The target was an FHA domain-containing protein from a marine sediment metagenome.

Target sequence: MAESDNKLEADPKNLVPTQGRGSEICLKTRITAAGNIKGAPGKLYWLILSNSSSSMRHATLHDDTDGTDDEVAKFYLAGERTVVHTFDPPIPFSTGIRFGNIEHDGTRITAGYI

Starting minibinder: QSMEELIQVLKESAKDYDKIRKKHPGKVPYFLQSISIFFKEEGVPLSKEELEAIFEELVKEMNQ

Computed backbone of the complex, before any changes:
């Protein structure tokens, strides 16, 4: 079937892609703490980072699921900014997609991944 | 961000660059892109190629 199974509805809680096919982009919002985006191998297609504080913040990206490995990338964000990162080709992860150091006051991350 | 903060970001990023290229070399282009976007947003645009050159020099100086 050639029909797309990836839909987003207008309701904000329904912005997560439909989970019917293995190639669909998923959405994960990370608000305040380190944690797994995906607990298995995957690919990261984009990030939206926002910082509502007046101070510069950063977040670290890891290819693990338990927070024991060094970061594979780091993202800085100036105060009171929202920035989009797109990755072409998407970033491959062999173990998991995890954000580590999320400086906690006002930093939010939304990710598009498979 | 003040110029002092931006210089500190470059210095810390050079250390991160050196570690990433040794342990996760396939991730280096994504890391350079991330830092490049930050500097562009700060009004001090640095391309990935310029950042790589800067980081190579900073790593070299840190090892003296």
């Amino acid at each position: 079937m050639a029909e797309s199974d990836n839909k987003l509805e207008a309701d904000p809680k329904n912005l997560v892609p439909t989970q019917g096919r293995g190639s669909e982009i998923c959405l994960k919002t990370r608000i305040t703490a380190a944690g797994n985006i995906k607990g298995a191998p995957g690919k990261l297609y984009w990030l939206i980072l926002s910082n509502s504080s007046s101070s510069m913040r950063h977040a670290t990206l890891h290819d693990d699921t338990d927070g024991t490995d060094d970061e594979v990338a780091k993202f800085y964000l100036a105060g009171e900014r929202t920035v989009v990162h797109t990755f072409d080709p998407p970033i491959p992860f062999s173990t998991g997609i995890r954000f580590g150091n999320i400086e906690h006051d006002g930093t939010r991350i939304t990710a598009g991944y498979i | 961000q003040s110029m002092e903060e931006l210089i500190q970001v470059l210095k810390e990023s050079a250390k991160d660059y050196d570690k990433i290229r040794k342990k996760h070399p396939g991730k280096v282009p994504y890391f350079l892109q991330s830092i490049s976007i930050f500097f562009k947003e700060e009004g001090v645009p640095l391309s990935k190629e310029e950042l790589e050159a800067i980081f190579e020099e900073l790593v070299k100086e840190m090892n003296q």

All structures and effects described here came from comparing computational predictions, not from measurement.

The first design combined E12D/I20F/I37V. In binder helix 1, Glu12 had grazed target Tyr76 and Ile20 had packed against target Val72; in helix 2, Ile37 had rested on target His85. Predicted binding was greatly reduced. No reliable pose emerged, and no single substitution could be blamed.

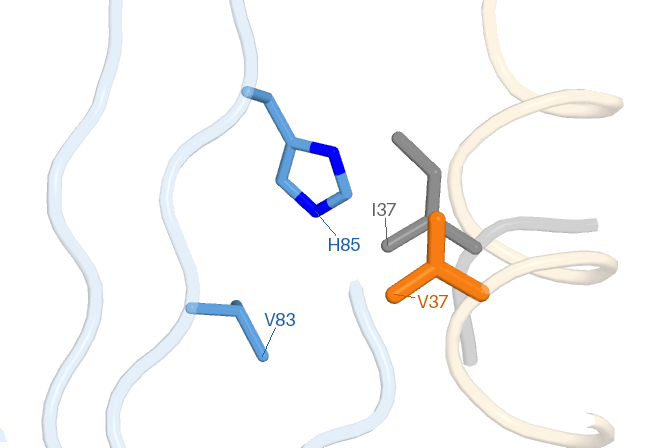
I37V near target Val83 and His85, with the old side chain gray, the new one orange and target residues blue. Dashes in these pictures mark polar contacts in a single prediction; the text follows the consensus of the predictions, so the two can differ.

S34W replaced a helix 2 serine that hydrogen-bonded to the backbone of target Lys74 and touched Phe75. The modelled interaction became much weaker. The binder could not be placed reliably, suggesting that a site so close to the target backbone had no room for an indole ring.

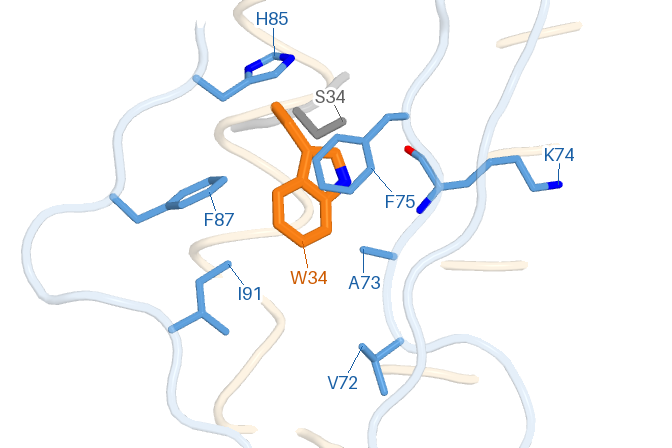
S34W with target Lys74, Phe75 and His85.

E12K/Y30L/I35M changed binder Glu12 and Ile35, both beside target Tyr76, and binder Tyr30, which lay against target Phe87, Pro90, Ile91 and Pro92 and hydrogen-bonded to the Pro89 and Pro90 backbone. This design was expected to be a far weaker binder. Its pose was uncertain, but leucine's inability to supply the tyrosine's hydrogen bonds may have contributed.

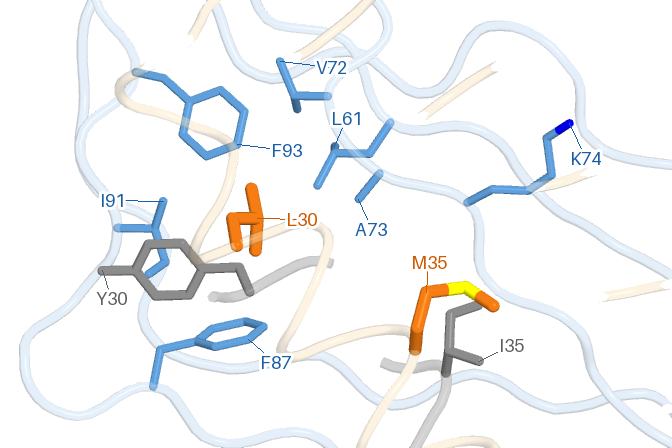
Y30L and I35M with target Lys74, Phe87 and Ile91.

H24M altered the binder loop between the helices, where histidine touched target Val72. The substitution was computed to be strongly unfavorable. Methionine kept that contact and reached target Asp63 and Asp70, while binder Gln33 gained contact with target Phe87, so the contacts did not readily explain the result.

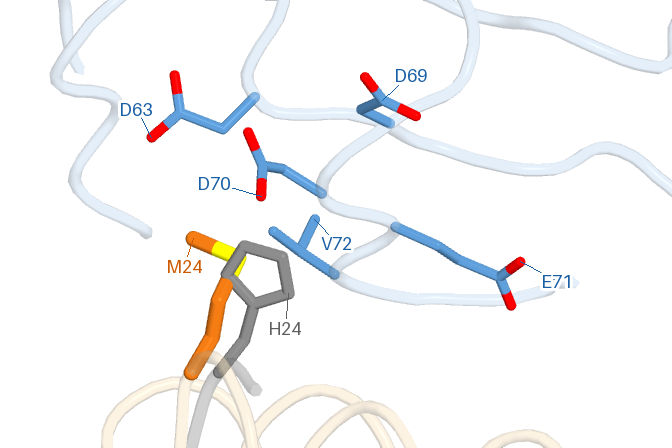
H24M with target Asp63, Asp70 and Val72.

I20R/Y30E/E42G replaced binder Ile20 on target Val72, Tyr30 on the target's Phe87–Pro92 patch, and Glu42 of helix 2, which brushed target Ala78 and Arg81. Predicted binding fell sharply, and no dependable pose remained. Charged side chains probably suited the two nonpolar sites poorly, and glycine may have loosened the helix.

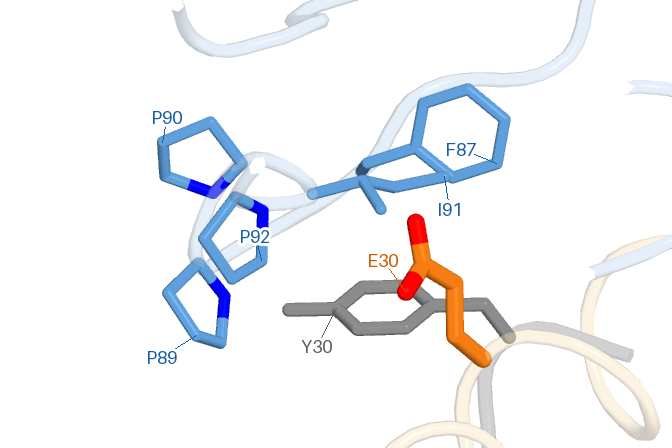
Y30E laid onto the earlier pose, with target Phe87, Pro89, Pro90, Ile91 and Pro92.

F31I/S34L/E41Y ran along binder helix 2. Phe31 had contacted target Ala73 and Lys74, Ser34 had bonded to the target backbone, and Glu41 had formed a salt bridge with target Arg81 while touching Val83. The set was expected to reduce affinity greatly. No trustworthy pose was found; crowding by binder Leu34 would fit the S34W result, but was not tested alone.

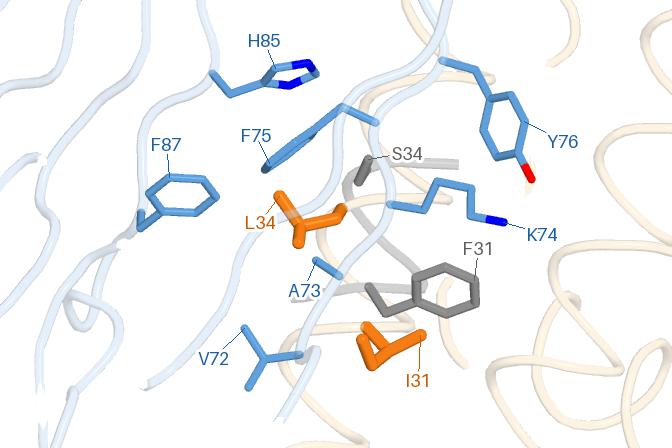
S34L and F31I with target Ala73, Lys74 and Phe75.

In S13M/F31W/I35F, the replaced binder residues were Ser13 of helix 1, marginally touching target Tyr76, Phe31 on target Ala73 and Lys74, and Ile35 on Tyr76. A much weaker modelled interaction resulted, with no clear placement. All three side chains had grown and may have held the helices away from the target strand.

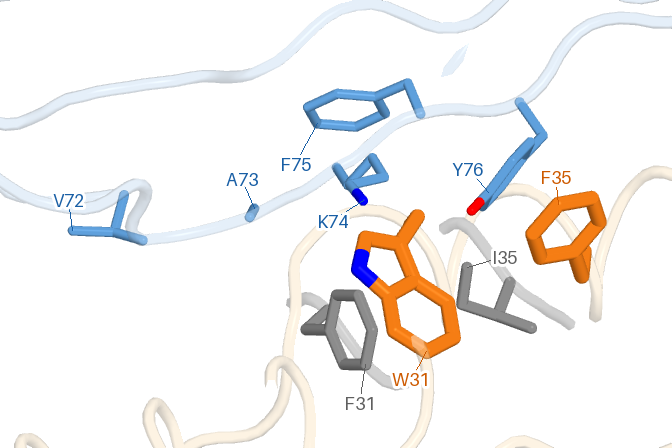
I35F and F31W laid onto the earlier pose, with target Ala73, Lys74 and Tyr76.

D16E/E41K/E42F changed Asp16 in binder helix 1, which paired with target Lys74 close to the like-charged Glu71, and both binder glutamates near target Arg81. Predicted binding was severely reduced. The pose was unresolved, although losing two negative charges and adding a positive one beside the arginine was a plausible cause.

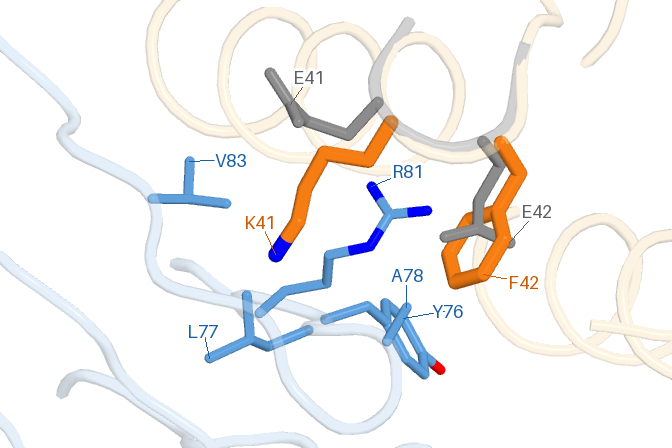
E41K and E42F laid onto the earlier pose, with target Ala78, Arg81 and Val83.

V9I/Y30I/E41I replaced Val9 of binder helix 1, which touched target Met56 and Tyr76, along with Tyr30 on the target's proline-rich patch and Glu41 at target Arg81. The combination was computed to be highly unfavorable. It gave no reliable pose, like the earlier designs lacking Tyr30, hinting that the ring and hydroxyl mattered.

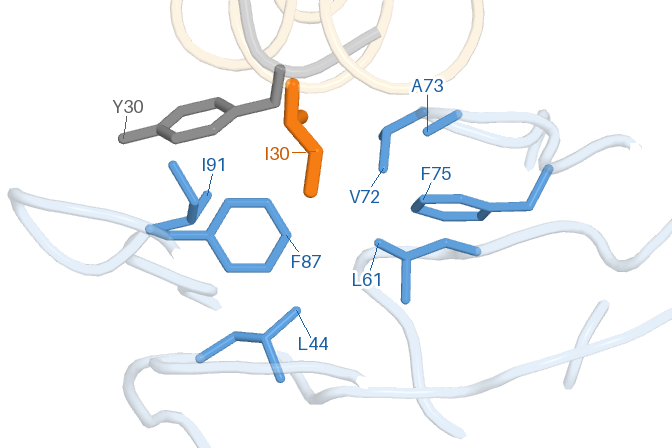
Y30I with target Phe75, Phe87 and Ile91.

K27Y, also made on the starting sequence, replaced a helix 2 lysine that lay against target Val72 and Ile91 and hydrogen-bonded to the Pro92 backbone. Predicted binding was improved, and this design became the running best. Tyrosine preserved those contacts, although binder Gln1 lost touch with target Met56. A rigid ring probably covered the nonpolar surface better than a flexible, charged chain.

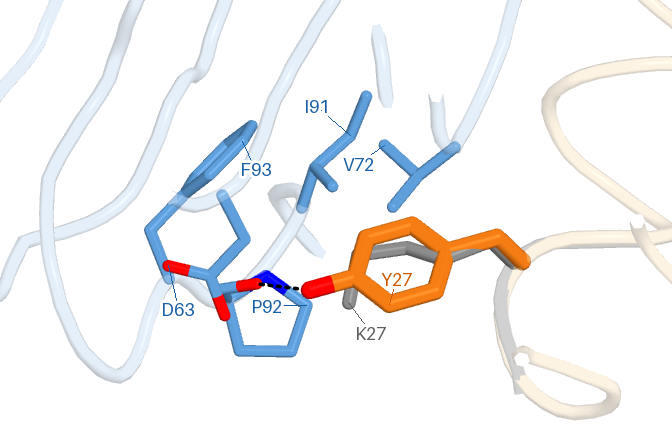
K27Y with target Val72, Ile91 and Pro92.

Q1Y/Y27V/E42W was made on that background, where the binder's terminal Gln1 touched target Ala78, Tyr27 covered target Val72 and Ile91, and Glu42 formed a salt bridge with target Arg81. The design was expected to be a much weaker binder. Its placement was uncertain; valine's short reach and the removal of the salt bridge were both possible causes.

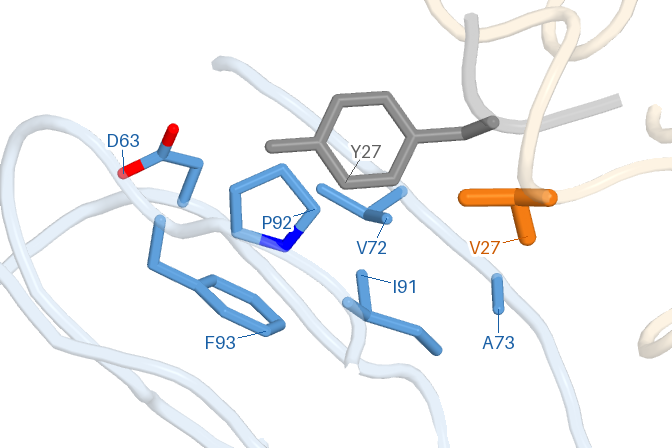
Y27V with target Val72, Ile91 and Pro92.

I35Q exchanged the helix 2 isoleucine on target Tyr76 for a polar amide. The modelled interaction got weaker. Glutamine hydrogen-bonded to the backbone of target Lys74 but left Tyr76, and binder Phe31 lost its Lys74 contact. The new bond apparently did not repay the lost hydrophobic packing.

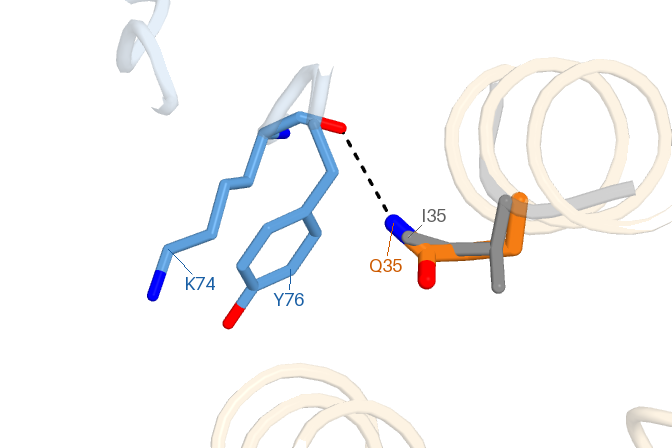
I35Q with target Lys74 and Tyr76.

Y17F/G26D/I37V changed binder Tyr17 in helix 1 and Gly26 in helix 2, neither in lasting contact with the target, and Ile37 on target His85. The set was expected to enhance affinity and joined K27Y in the running best. Binder Val37 still touched His85, Phe17 and Asp26 stayed off the interface, and Gln33 gained contact with target Phe87. An indirect effect on helix stability or seating was possible, but no substitution could be credited alone.

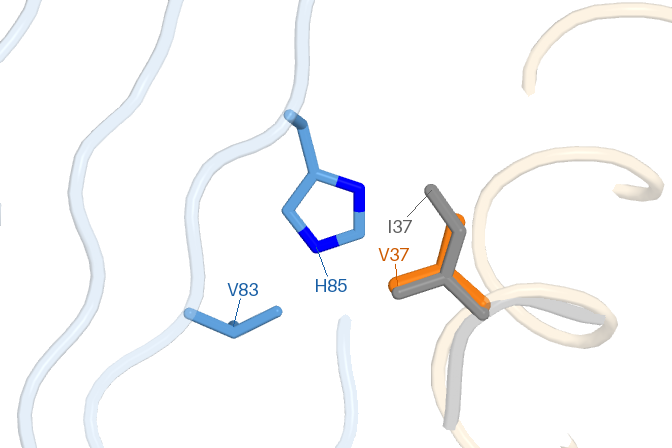
I37V with target Val83 and His85.

S13V/I20D/S34N then altered binder Ser13 near target Tyr76, Ile20 on target Val72, and Ser34 at target Lys74 and Phe75. Predicted binding dropped far below that of the running best. The binder shifted: its Val13 met target Val84, while Asp20 and Asn34 made no stable contacts. Packing on target Met56 by Val9 and on Ala78 by Gln1 disappeared, as did a hydrogen bond from binder Tyr27 to target Asp63 present in the running best. Charge at position 20 or bulk at 34 may have displaced the helices.

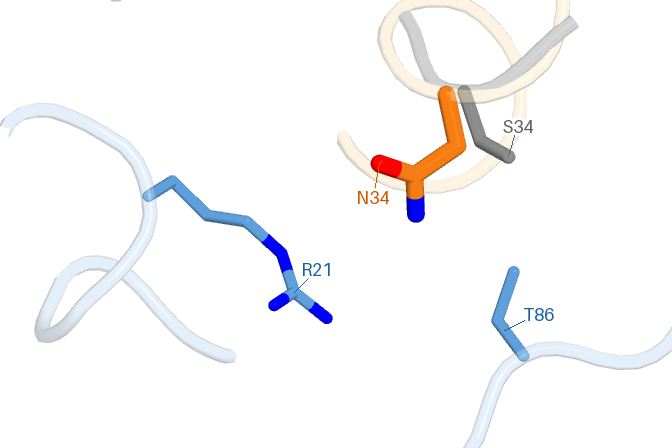
S34N with the old binder laid onto the new pose, beside target Arg21 and Thr86.

H24F revisited the binder loop histidine on target Val72. Predicted binding was essentially unchanged, and the substitution was not kept. Phenylalanine touched target Asp70, Glu71 and Val72, and binder Lys23 gained a salt bridge with target Asp69, but Tyr27 lost its bond to target Asp63. These changes may have cancelled; as with methionine, wider contact here brought no advantage.

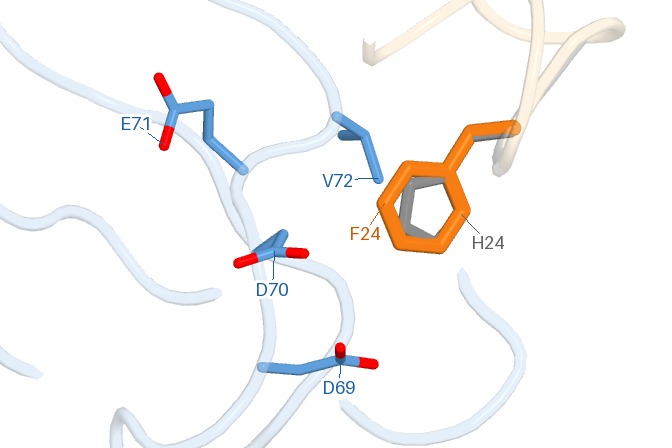
H24F with target Asp69, Asp70, Glu71 and Val72.

K23H/F31Y/E41K replaced Lys23 of binder helix 1, salt-bridged to target Asp70, together with Phe31 on target Ala73 and Glu41 on target Val83. The design was computed to be unfavorable. Binder His23 only grazed Asp70, which binder Lys19 now touched. Tyr31 added contact with target Lys74, and Lys41 lay against target Arg81 and Val83 while bonding to the Thr82 backbone. The lost salt bridge and repulsion from Arg81 may have outweighed these additions.

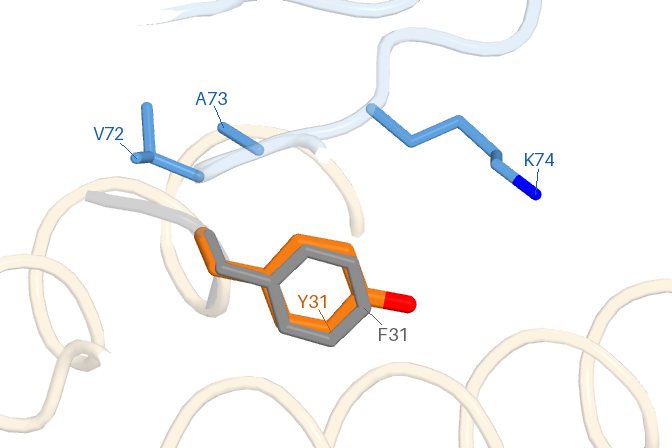
F31Y with target Val72, Ala73 and Lys74.

The best design overall carried Y17F/G26D/K27Y/I37V. It had a confidently modelled interface and was expected to be a much stronger binder than the start.

Final sequence: QSMEELIQVLKESAKDFDKIRKKHPDYVPYFLQSISVFFKEEGVPLSKEELEAIFEELVKEMNQ

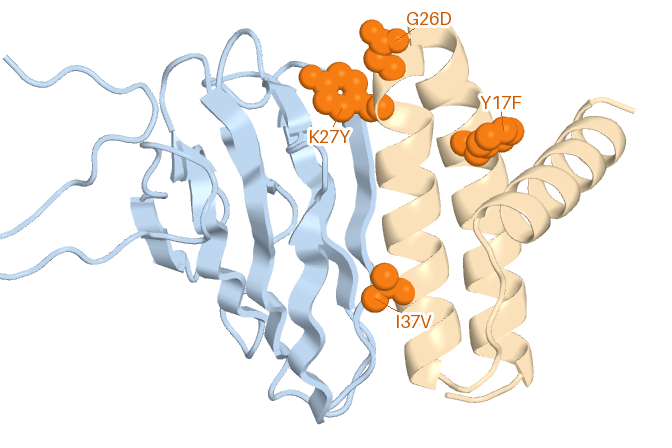
The final complex, with the target pale blue, the binder pale orange and side chains differing from the start as orange spheres.

Overall, the predictions favored a binder that laid helix 2 across the target's strands, with tyrosine at position 27 over target Val72 and Ile91, tyrosine at 30 on the Phe87–Pro92 patch, and a small hydrogen-bonding serine at 34. Nonpolar binder residues Val9, Ile35 and Phe38 covered target Tyr76, while Ile20, Phe31 and Val37 met target Val72, Ala73 and His85, respectively. Binder Asp16, Lys23 and Glu42 supplied charges complementary to target Lys74, Asp70 and Arg81. Single substitutions argued against bulk at binder position 34, a polar amide at 35 and methionine at 24. Combined ones argued, less conclusively, against replacing either interface tyrosine, charging position 20 or placing lysine beside target Arg81.